The target is the SH3 domain of human PML-RARA-regulated adapter molecule 1: KAEREFRKKFKFEGEIVVHTKMMIDPNAKTRRGGGKHLGIRRGEILEVIEFTSNEEMLCRDPKGKYGYVPRTALLPLET

The starting antibody Fv, numbered sequentially along each chain: VH: EVQLVQSGAEVKKPGASVKVSCKASGYTFTDYGIHWVRQAPGQGLEWIGGIFIIIRKAKYRQKFQGRVTMTADTSTSTVYMELSSLRSEDTAVYYCARLEMVTRDDDDDDDAPVWGQGTLVTVSS VL: DVQVTQSPSSLSASVGDRVTITCRSSQSVQDDYGYNLLSWYLHKPGKAPQLLIYEVSNRASGVPDRFSGSGSGTDFTLTISSLQPEDFATYYCMQDYDLPITFGQGTKVEIK

The predicted pose of the binder on its target:
């Protein structure tokens, strides 16, 4: 259901592959989601679905919601 | 159902320490941060700090820096808050909470904040 | 740090009254998309705080429509259009735009 809405909204047709997990930076400021962007919640773990551009990544949150997140808000889980 | 269940009330003398537990259930424990908020009698709500569990890192309000430690045990899905060098002013109800609340992608909100039931800590001689 | 300051500290009202509580932030709590990350909580003794409004004007699930929020800039308002017996409580504004998370001092709404 959420996947069907995602594929329609983002025009995403391939296999959904989780490339890695990342954390929203604990120092990030909160930002409301909307349109194709996910809201920014500090410390939340996201799955990275696509390395979209130099500025953003396509992610999936713990409840299966999809959207773009700024690269500057994401930290890798290991050094 | 997401739940946060806290340990029971504590009575302590000045100078002691207290460690309050907060057991999480109904979600993936490491996916979210946990915050601690207190209310002393006749006072307002006061944020103490928060812990970001997978990286084992906490952030504390400056006035508590040096007296508070937040830790997590992923095997039991439990967060702990320890407050040391207790004073009578630390008498309060202490809450753990999953506070981060922002619209994800529309107004249909599935992620309300979740609060523990509160733990009364009384500091008296 | 972002400070939030409420007014009044307390008020007395009767059932059916319109109640207005204000909150001012010391700095912007506005995100890149123009939304202010300011919430309102209700708190009763012996109970956990209850979210009423988030993002200035969005009612949380299960919150009656007599509760509404508004605001612009750094000034925000919670309105209870017709006060009910269960609304006698202490109300807090809260910002979670930036750490530390901060609450207003509280507004105690008492029966007249």
């Amino acid at each position: 259901k959420a996947e069907r809405e995602f594929r329609k909204k983002f025009k995403f047709e391939g296999e959904i592959v989780v490339h890695t997990k990342m954390m929203i930076d604990p120092n990030a400021k909160t930002r409301r989601g909307g349109g194709k962007h996910l809201g920014i919640r500090r410390g939340e773990i996201l799955e990275v679905i696509e390395f979209t551009s130099n500025e953003e990544m396509l992610c999936r949150d713990p409840k299966g919601k999809y959207g773009y997140v700024p690269r500057t808000a994401l930290l890798p889980l290991e050094t | 159902e997401v739940q946060l269940v806290q340990s029971g009330a504590e009575v302590k003398k000045p100078g002691a320490s207290v460690k309050v537990s907060c057991k999480a259930s109904g979600y993936t424990f490491t996916d979210y941060g946990i915050h601690w908020v207190r209310q002393a009698p006749g006072q307002g709500l006061e944020w103490i700090g928060g812990i970001f569990i997978i990286i084992r890192k906490a952030k504390y309000r400056q006035k508590f820096q040096g007296r508070v430690t937040m830790t997590a045990d992923t095997s039991t899905s439990t967060v702990y808050m320890e407050l040391s060098s207790l004073r009578s002013e630390d008498t309060a109800v202490y809450y753990c909470a999953r506070l981060e609340m922002v619209t994800r992608d529309d107004d249909d909100d599935d992620d309300a904040p979740v609060w523990g039931q509160g733990t009364l800590v009384t500091v008296s001689s | 740090d972002v400070q939030v300051t409420q007014s009044p500290s307390s008020l007395s009202a009767s059932v059916g009254d319109r109640v207005t509580i204000t909150c001012r932030s010391s700095q912007s709590v506005q995100d890149d998309y123009g939304y202010n990350l300011l919430s309102w909580y209700l708190h009763k003794p012996g109970k956990a705080p209850q979210l009423l409004i988030y993002e200035v004007s969005n009612r949380a699930s299960g919150v009656p429509d007599r509760f509404s929020g508004s605001g612009s800039g750094t000034d925000f308002t919670l309105t209870i259009s017709s006060l009910q017996p269960e609304d006698f409580a202490t109300y807090y504004c809260m910002q979670d735009y930036d750490l530390p998370i901060t609450f207003g001092q509280g507004t105690k709404v008492e029966i007249k």

All structures and effects on binding described here come from computational predictions, not measurements.

## Design 1

Heavy-chain D31N + light-chain Y33D is predicted to strengthen binding. In CDR-L1, the aspartate keeps the tyrosine's hydrogen bond to target H37 and adds a salt bridge to target R31. In CDR-H1, the asparagine loses a backbone hydrogen bond to target I45 and only grazes the surface. The new charge pair is a plausible source of the gain, though neither substitution is tested alone. This design becomes the parent.

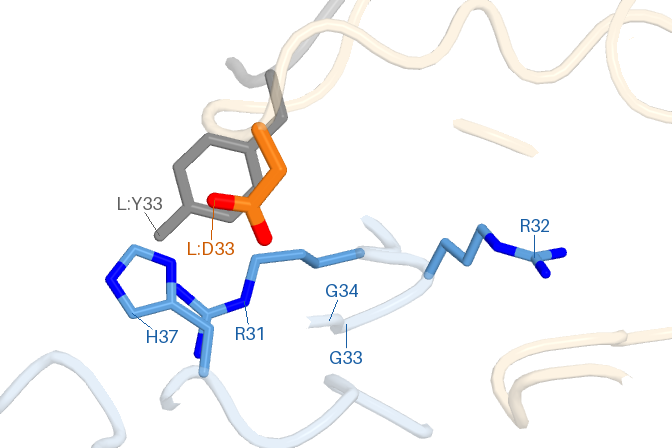
Light-chain Y33D near target R31 and H37, with the old side chain gray, the new one orange and target residues blue. Dashes in these pictures mark polar contacts in a single prediction; the description keeps to bonds found in a majority of the models.

## Design 2

Light-chain D32Y is predicted to weaken binding. This CDR-L1 aspartate forms a salt bridge with target R31, whereas tyrosine lies against target R31, I40 and P70. The extra surface apparently does not make up for losing a negative charge beside the arginine, and the parent stays.

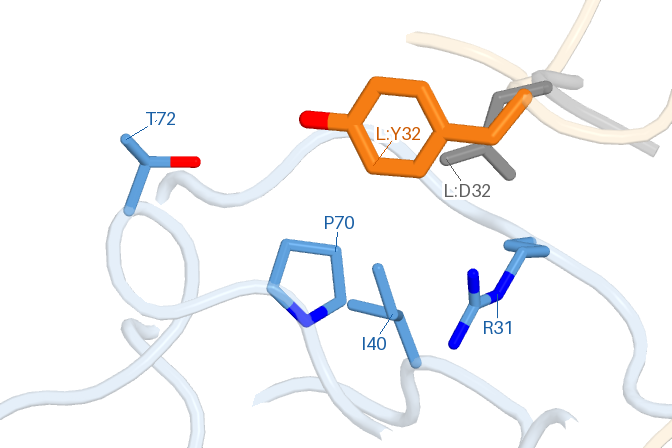
Light-chain D32Y with target R31, I40 and P70.

## Design 3

Light-chain Y97S is predicted to diminish binding sharply and is dropped. The CDR-L3 tyrosine rests against target K29 and makes backbone hydrogen bonds to target T30 and R42. With serine, the antibody cannot be placed reliably on the target, so there are no new contacts to compare. A small polar side chain may give this loop too little support.

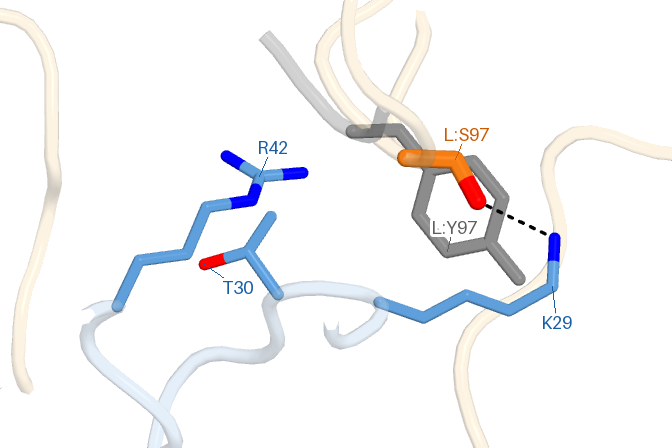
Light-chain Y97S with target K29, T30 and R42.

## Design 4

In CDR-H2, heavy-chain K57V is predicted to boost binding slightly. Lysine only brushes target P26, while valine settles against it. A compact hydrophobic side chain probably suits the proline ring better than a flexible, charged one. The valine joins the parent.

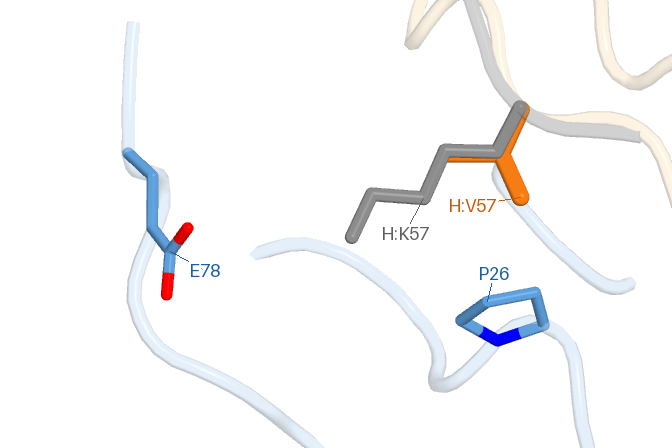
Heavy-chain K57V with target P26 and E78.

## Design 5

Together, heavy-chain I55Q + heavy-chain K59Q + light-chain D31Q are predicted to weaken binding greatly. In CDR-H2, Q55 gains a hydrogen bond to the target G43 backbone but loses isoleucine's contact with target P26. Heavy-chain Q59 also retreats from that proline and lacks lysine's hydrogen bond to target N27. Light-chain Q31 keeps its contacts but removes a negative charge beside target R31 and R32. Any of these could contribute, and none is kept.

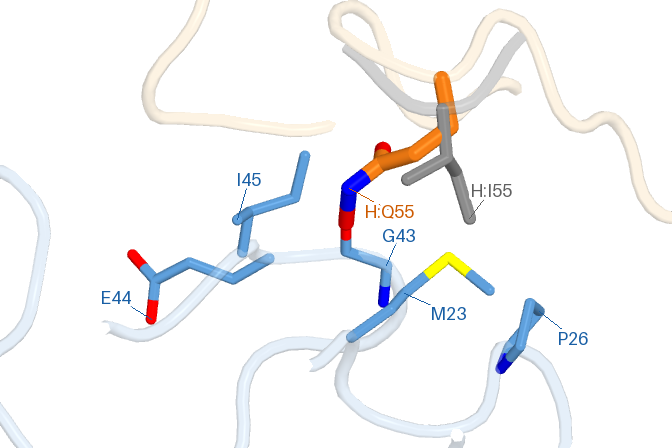
Heavy-chain I55Q with target M23, P26, G43 and I45.

## Design 6

Predicted binding is about unchanged with heavy-chain I54F + heavy-chain T103D + light-chain D32E, so the parent stands. Heavy-chain F54 meets target I45 as isoleucine does, and light-chain E32 turns a marginal contact with target R31 into a salt bridge. In CDR-H3, D103 replaces threonine's packing against target R32 with hydrogen bonds to target R32, G39 and K65, but approaches the negative target D61. Gains and costs may cancel.

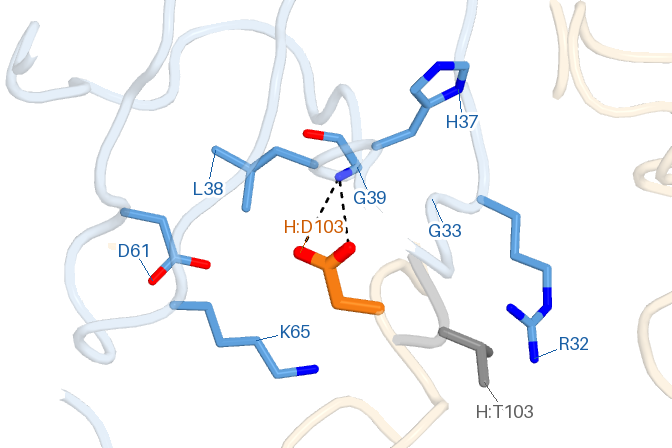
Heavy-chain T103D with target R32, G39, D61 and K65.

## Design 7

Heavy-chain I55S + heavy-chain V102P + light-chain D98Y has little effect on predicted binding and is not carried forward. Heavy-chain S55 trades isoleucine's broad hydrophobic contact for a hydrogen bond to the target G43 backbone. Heavy-chain P102 leaves target G39 and R41 and makes a backbone hydrogen bond to target R32. Light-chain Y98 still touches target K29, without the salt bridge. The contacts do not explain why these losses are tolerated.

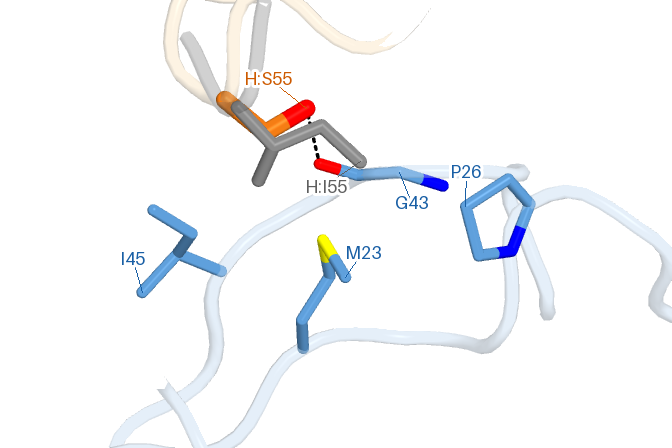
Heavy-chain I55S with target M23, P26, G43 and I45.

## Design 8

The combination heavy-chain V57F + heavy-chain D111Y + light-chain Y97I is predicted to diminish binding. Heavy-chain F57 stays against target P26, and light-chain I97 preserves the tyrosine's contacts. The clearest loss is in CDR-H3, where D111 pairs with target R41 and K63 but Y111 finds no lasting partner. Those missing salt bridges are a likely cause, though the design does not isolate them. The parent is retained.

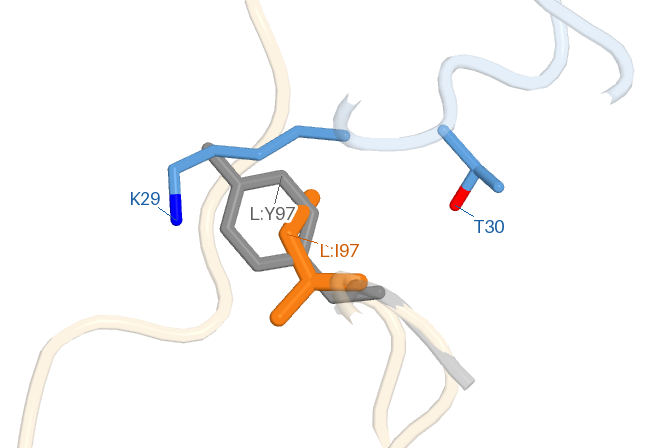
Light-chain Y97I with target K29 and T30.

## Design 9

On its own, heavy-chain I55S is predicted to weaken binding, so isoleucine stays. Serine touches target M23 and hydrogen-bonds to the target G43 backbone, but no longer reaches target P26 or I45. This patch seems to prefer hydrophobic bulk to an added hydrogen bond, which suggests that the accompanying substitutions in design 7 offset the cost.

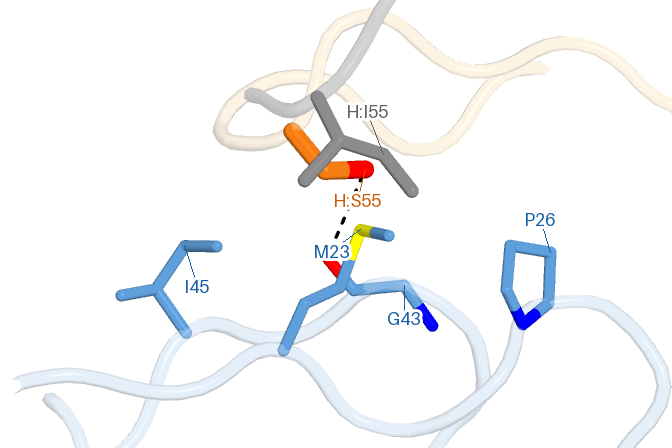
Heavy-chain I55S beside target M23, P26, G43 and I45.

## Design 10

Light-chain Y35V leaves predicted binding about where it is. Both side chains contact target R32 from CDR-L1, so the aromatic ring appears dispensable here. The parent keeps its tyrosine.

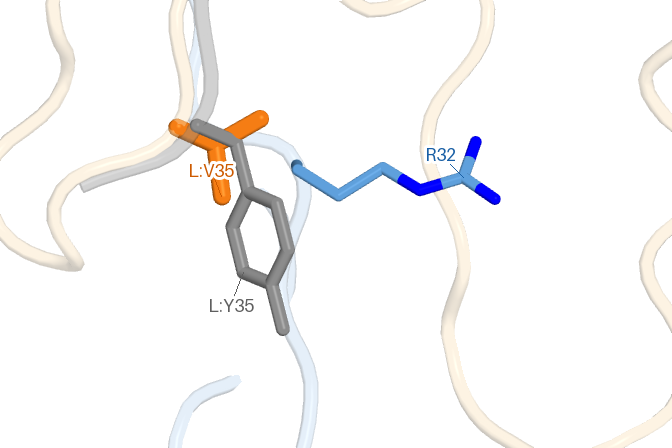
Light-chain Y35V with target R32.

## Design 11

No appreciable change in binding is predicted for heavy-chain N31M + heavy-chain D105E, and neither is adopted. Methionine rests against target P62 and K63, where asparagine makes only glancing contact. In CDR-H3, glutamate keeps the salt bridge to target K9 and adds one to target K65, but gives up contacts with target G34 and G35. Its longer reach seems to exchange one set of interactions for another.

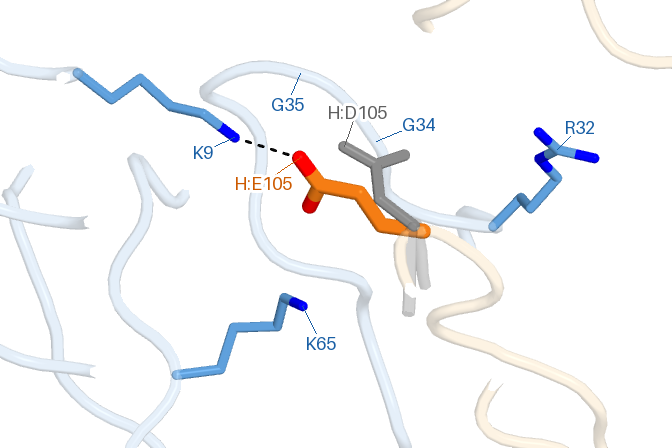
Heavy-chain D105E with target K9, G34, G35 and K65.

## Design 12

Heavy-chain T103E + light-chain L99D is predicted to diminish binding severely. Both form salt bridges, heavy-chain E103 with target R41 and light-chain D99 with target R42. However, the glutamate leaves target R32 and sits near target D61, while the aspartate removes leucine's nonpolar contact with target R42. Charge repulsion or the cost of stripping water from the new carboxylates may outweigh the pairing. The two effects cannot be separated, and the parent stays.

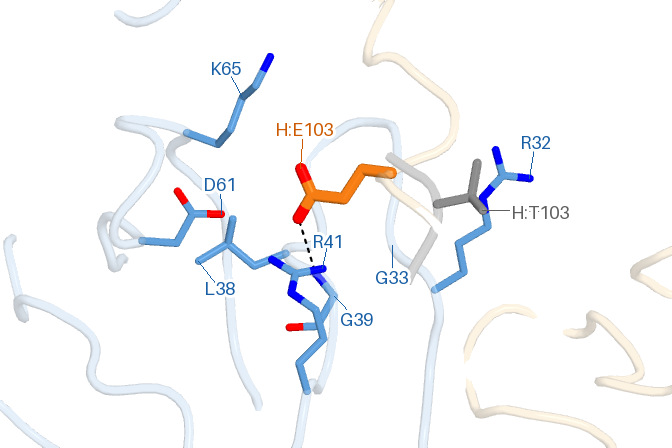
Heavy-chain T103E with target R32, G39, R41 and D61.

## Design 13

Heavy-chain T103D + light-chain L37I + light-chain V56A is predicted to strengthen binding slightly. Where threonine simply leans on target R32, aspartate again hydrogen-bonds to target R32, G39 and K65 and also contacts target L38, despite nearby target E44 and D61. Light-chain I37 keeps leucine's contact with target T30, and light-chain position 56 has no consistent target contact either way. The aspartate's network may help, but it is also present in the neutral design 6, so credit belongs to the combination. All three enter the parent.

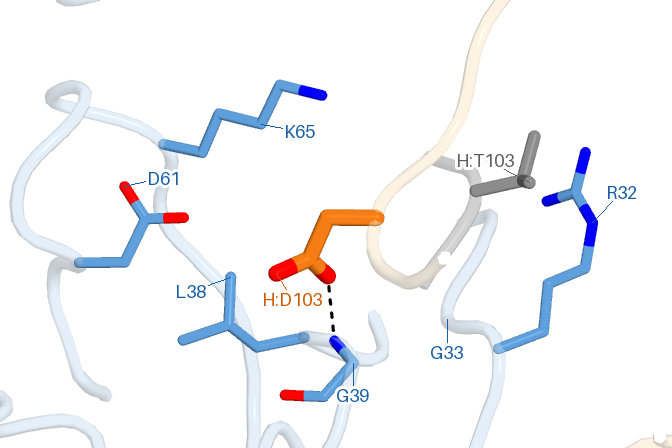
Heavy-chain T103D with target R32, L38, G39, D61 and K65.

## Design 14

With light-chain Y35D + light-chain Y97V, predicted binding holds about level, and the parent is unchanged. Light-chain D35 touches target R32 as tyrosine does, without forming a salt bridge. Light-chain V97 loses contact with target K29 but keeps the backbone hydrogen bonds to target T30 and R42. Compared with serine in design 3, this suggests that a modest hydrophobic side chain can support the loop, at least in this combination.

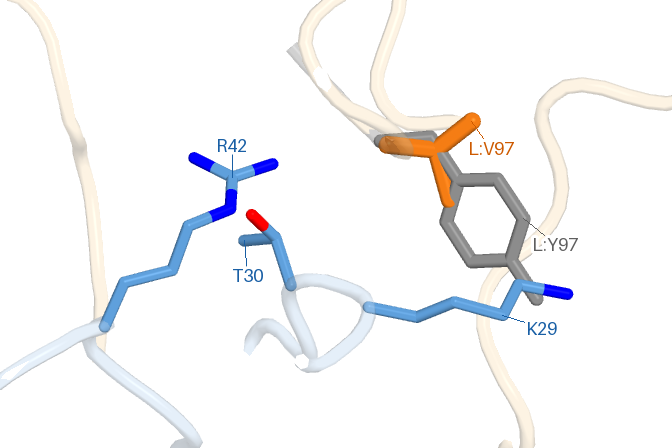
Light-chain Y97V with target K29, T30 and R42.

## The resulting antibody

Design 13 is the best overall and is predicted to bind far more strongly than the start. It carries heavy-chain D31N + K57V + T103D and light-chain Y33D + L37I + V56A.

Its sequence is: VH: EVQLVQSGAEVKKPGASVKVSCKASGYTFTNYGIHWVRQAPGQGLEWIGGIFIIIRVAKYRQKFQGRVTMTADTSTSTVYMELSSLRSEDTAVYYCARLEMVDRDDDDDDDAPVWGQGTLVTVSS VL: DVQVTQSPSSLSASVGDRVTITCRSSQSVQDDDGYNILSWYLHKPGKAPQLLIYEASNRASGVPDRFSGSGSGTDFTLTISSLQPEDFATYYCMQDYDLPITFGQGTKVEIK

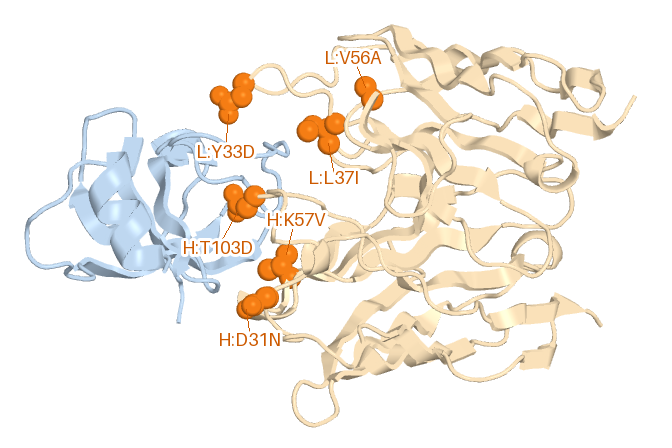
The final complex, with the target pale blue, the antibody pale orange and side chains that differ from the start as orange spheres.

## What this target wants

The predictions favor acidic side chains facing the target's basic loops. Light-chain D31, D32 and D33 lie around target R31, while light-chain E55 and D96 pair with target R32 and R42, respectively. Heavy-chain E100 also pairs with target R42, and heavy-chain D111 with target R41 and K63. Several of these roles rest on modelled contacts alone.

They also favor hydrophobic CDR-H2 residues over target M23, P26 and I45, particularly heavy-chain I55 and V57, each supported by a single substitution. Light-chain position 97 appears to need some hydrophobic bulk behind its backbone hydrogen bonds, whereas light-chain position 35 is permissive.

The predictions argue against serine at light-chain 97 or heavy-chain 55, and against tyrosine at light-chain 32. They also discourage adding acids indiscriminately: aspartate is accommodated at heavy-chain 103, but glutamate there together with aspartate at light-chain 99 is strongly disfavored, even though both form salt bridges.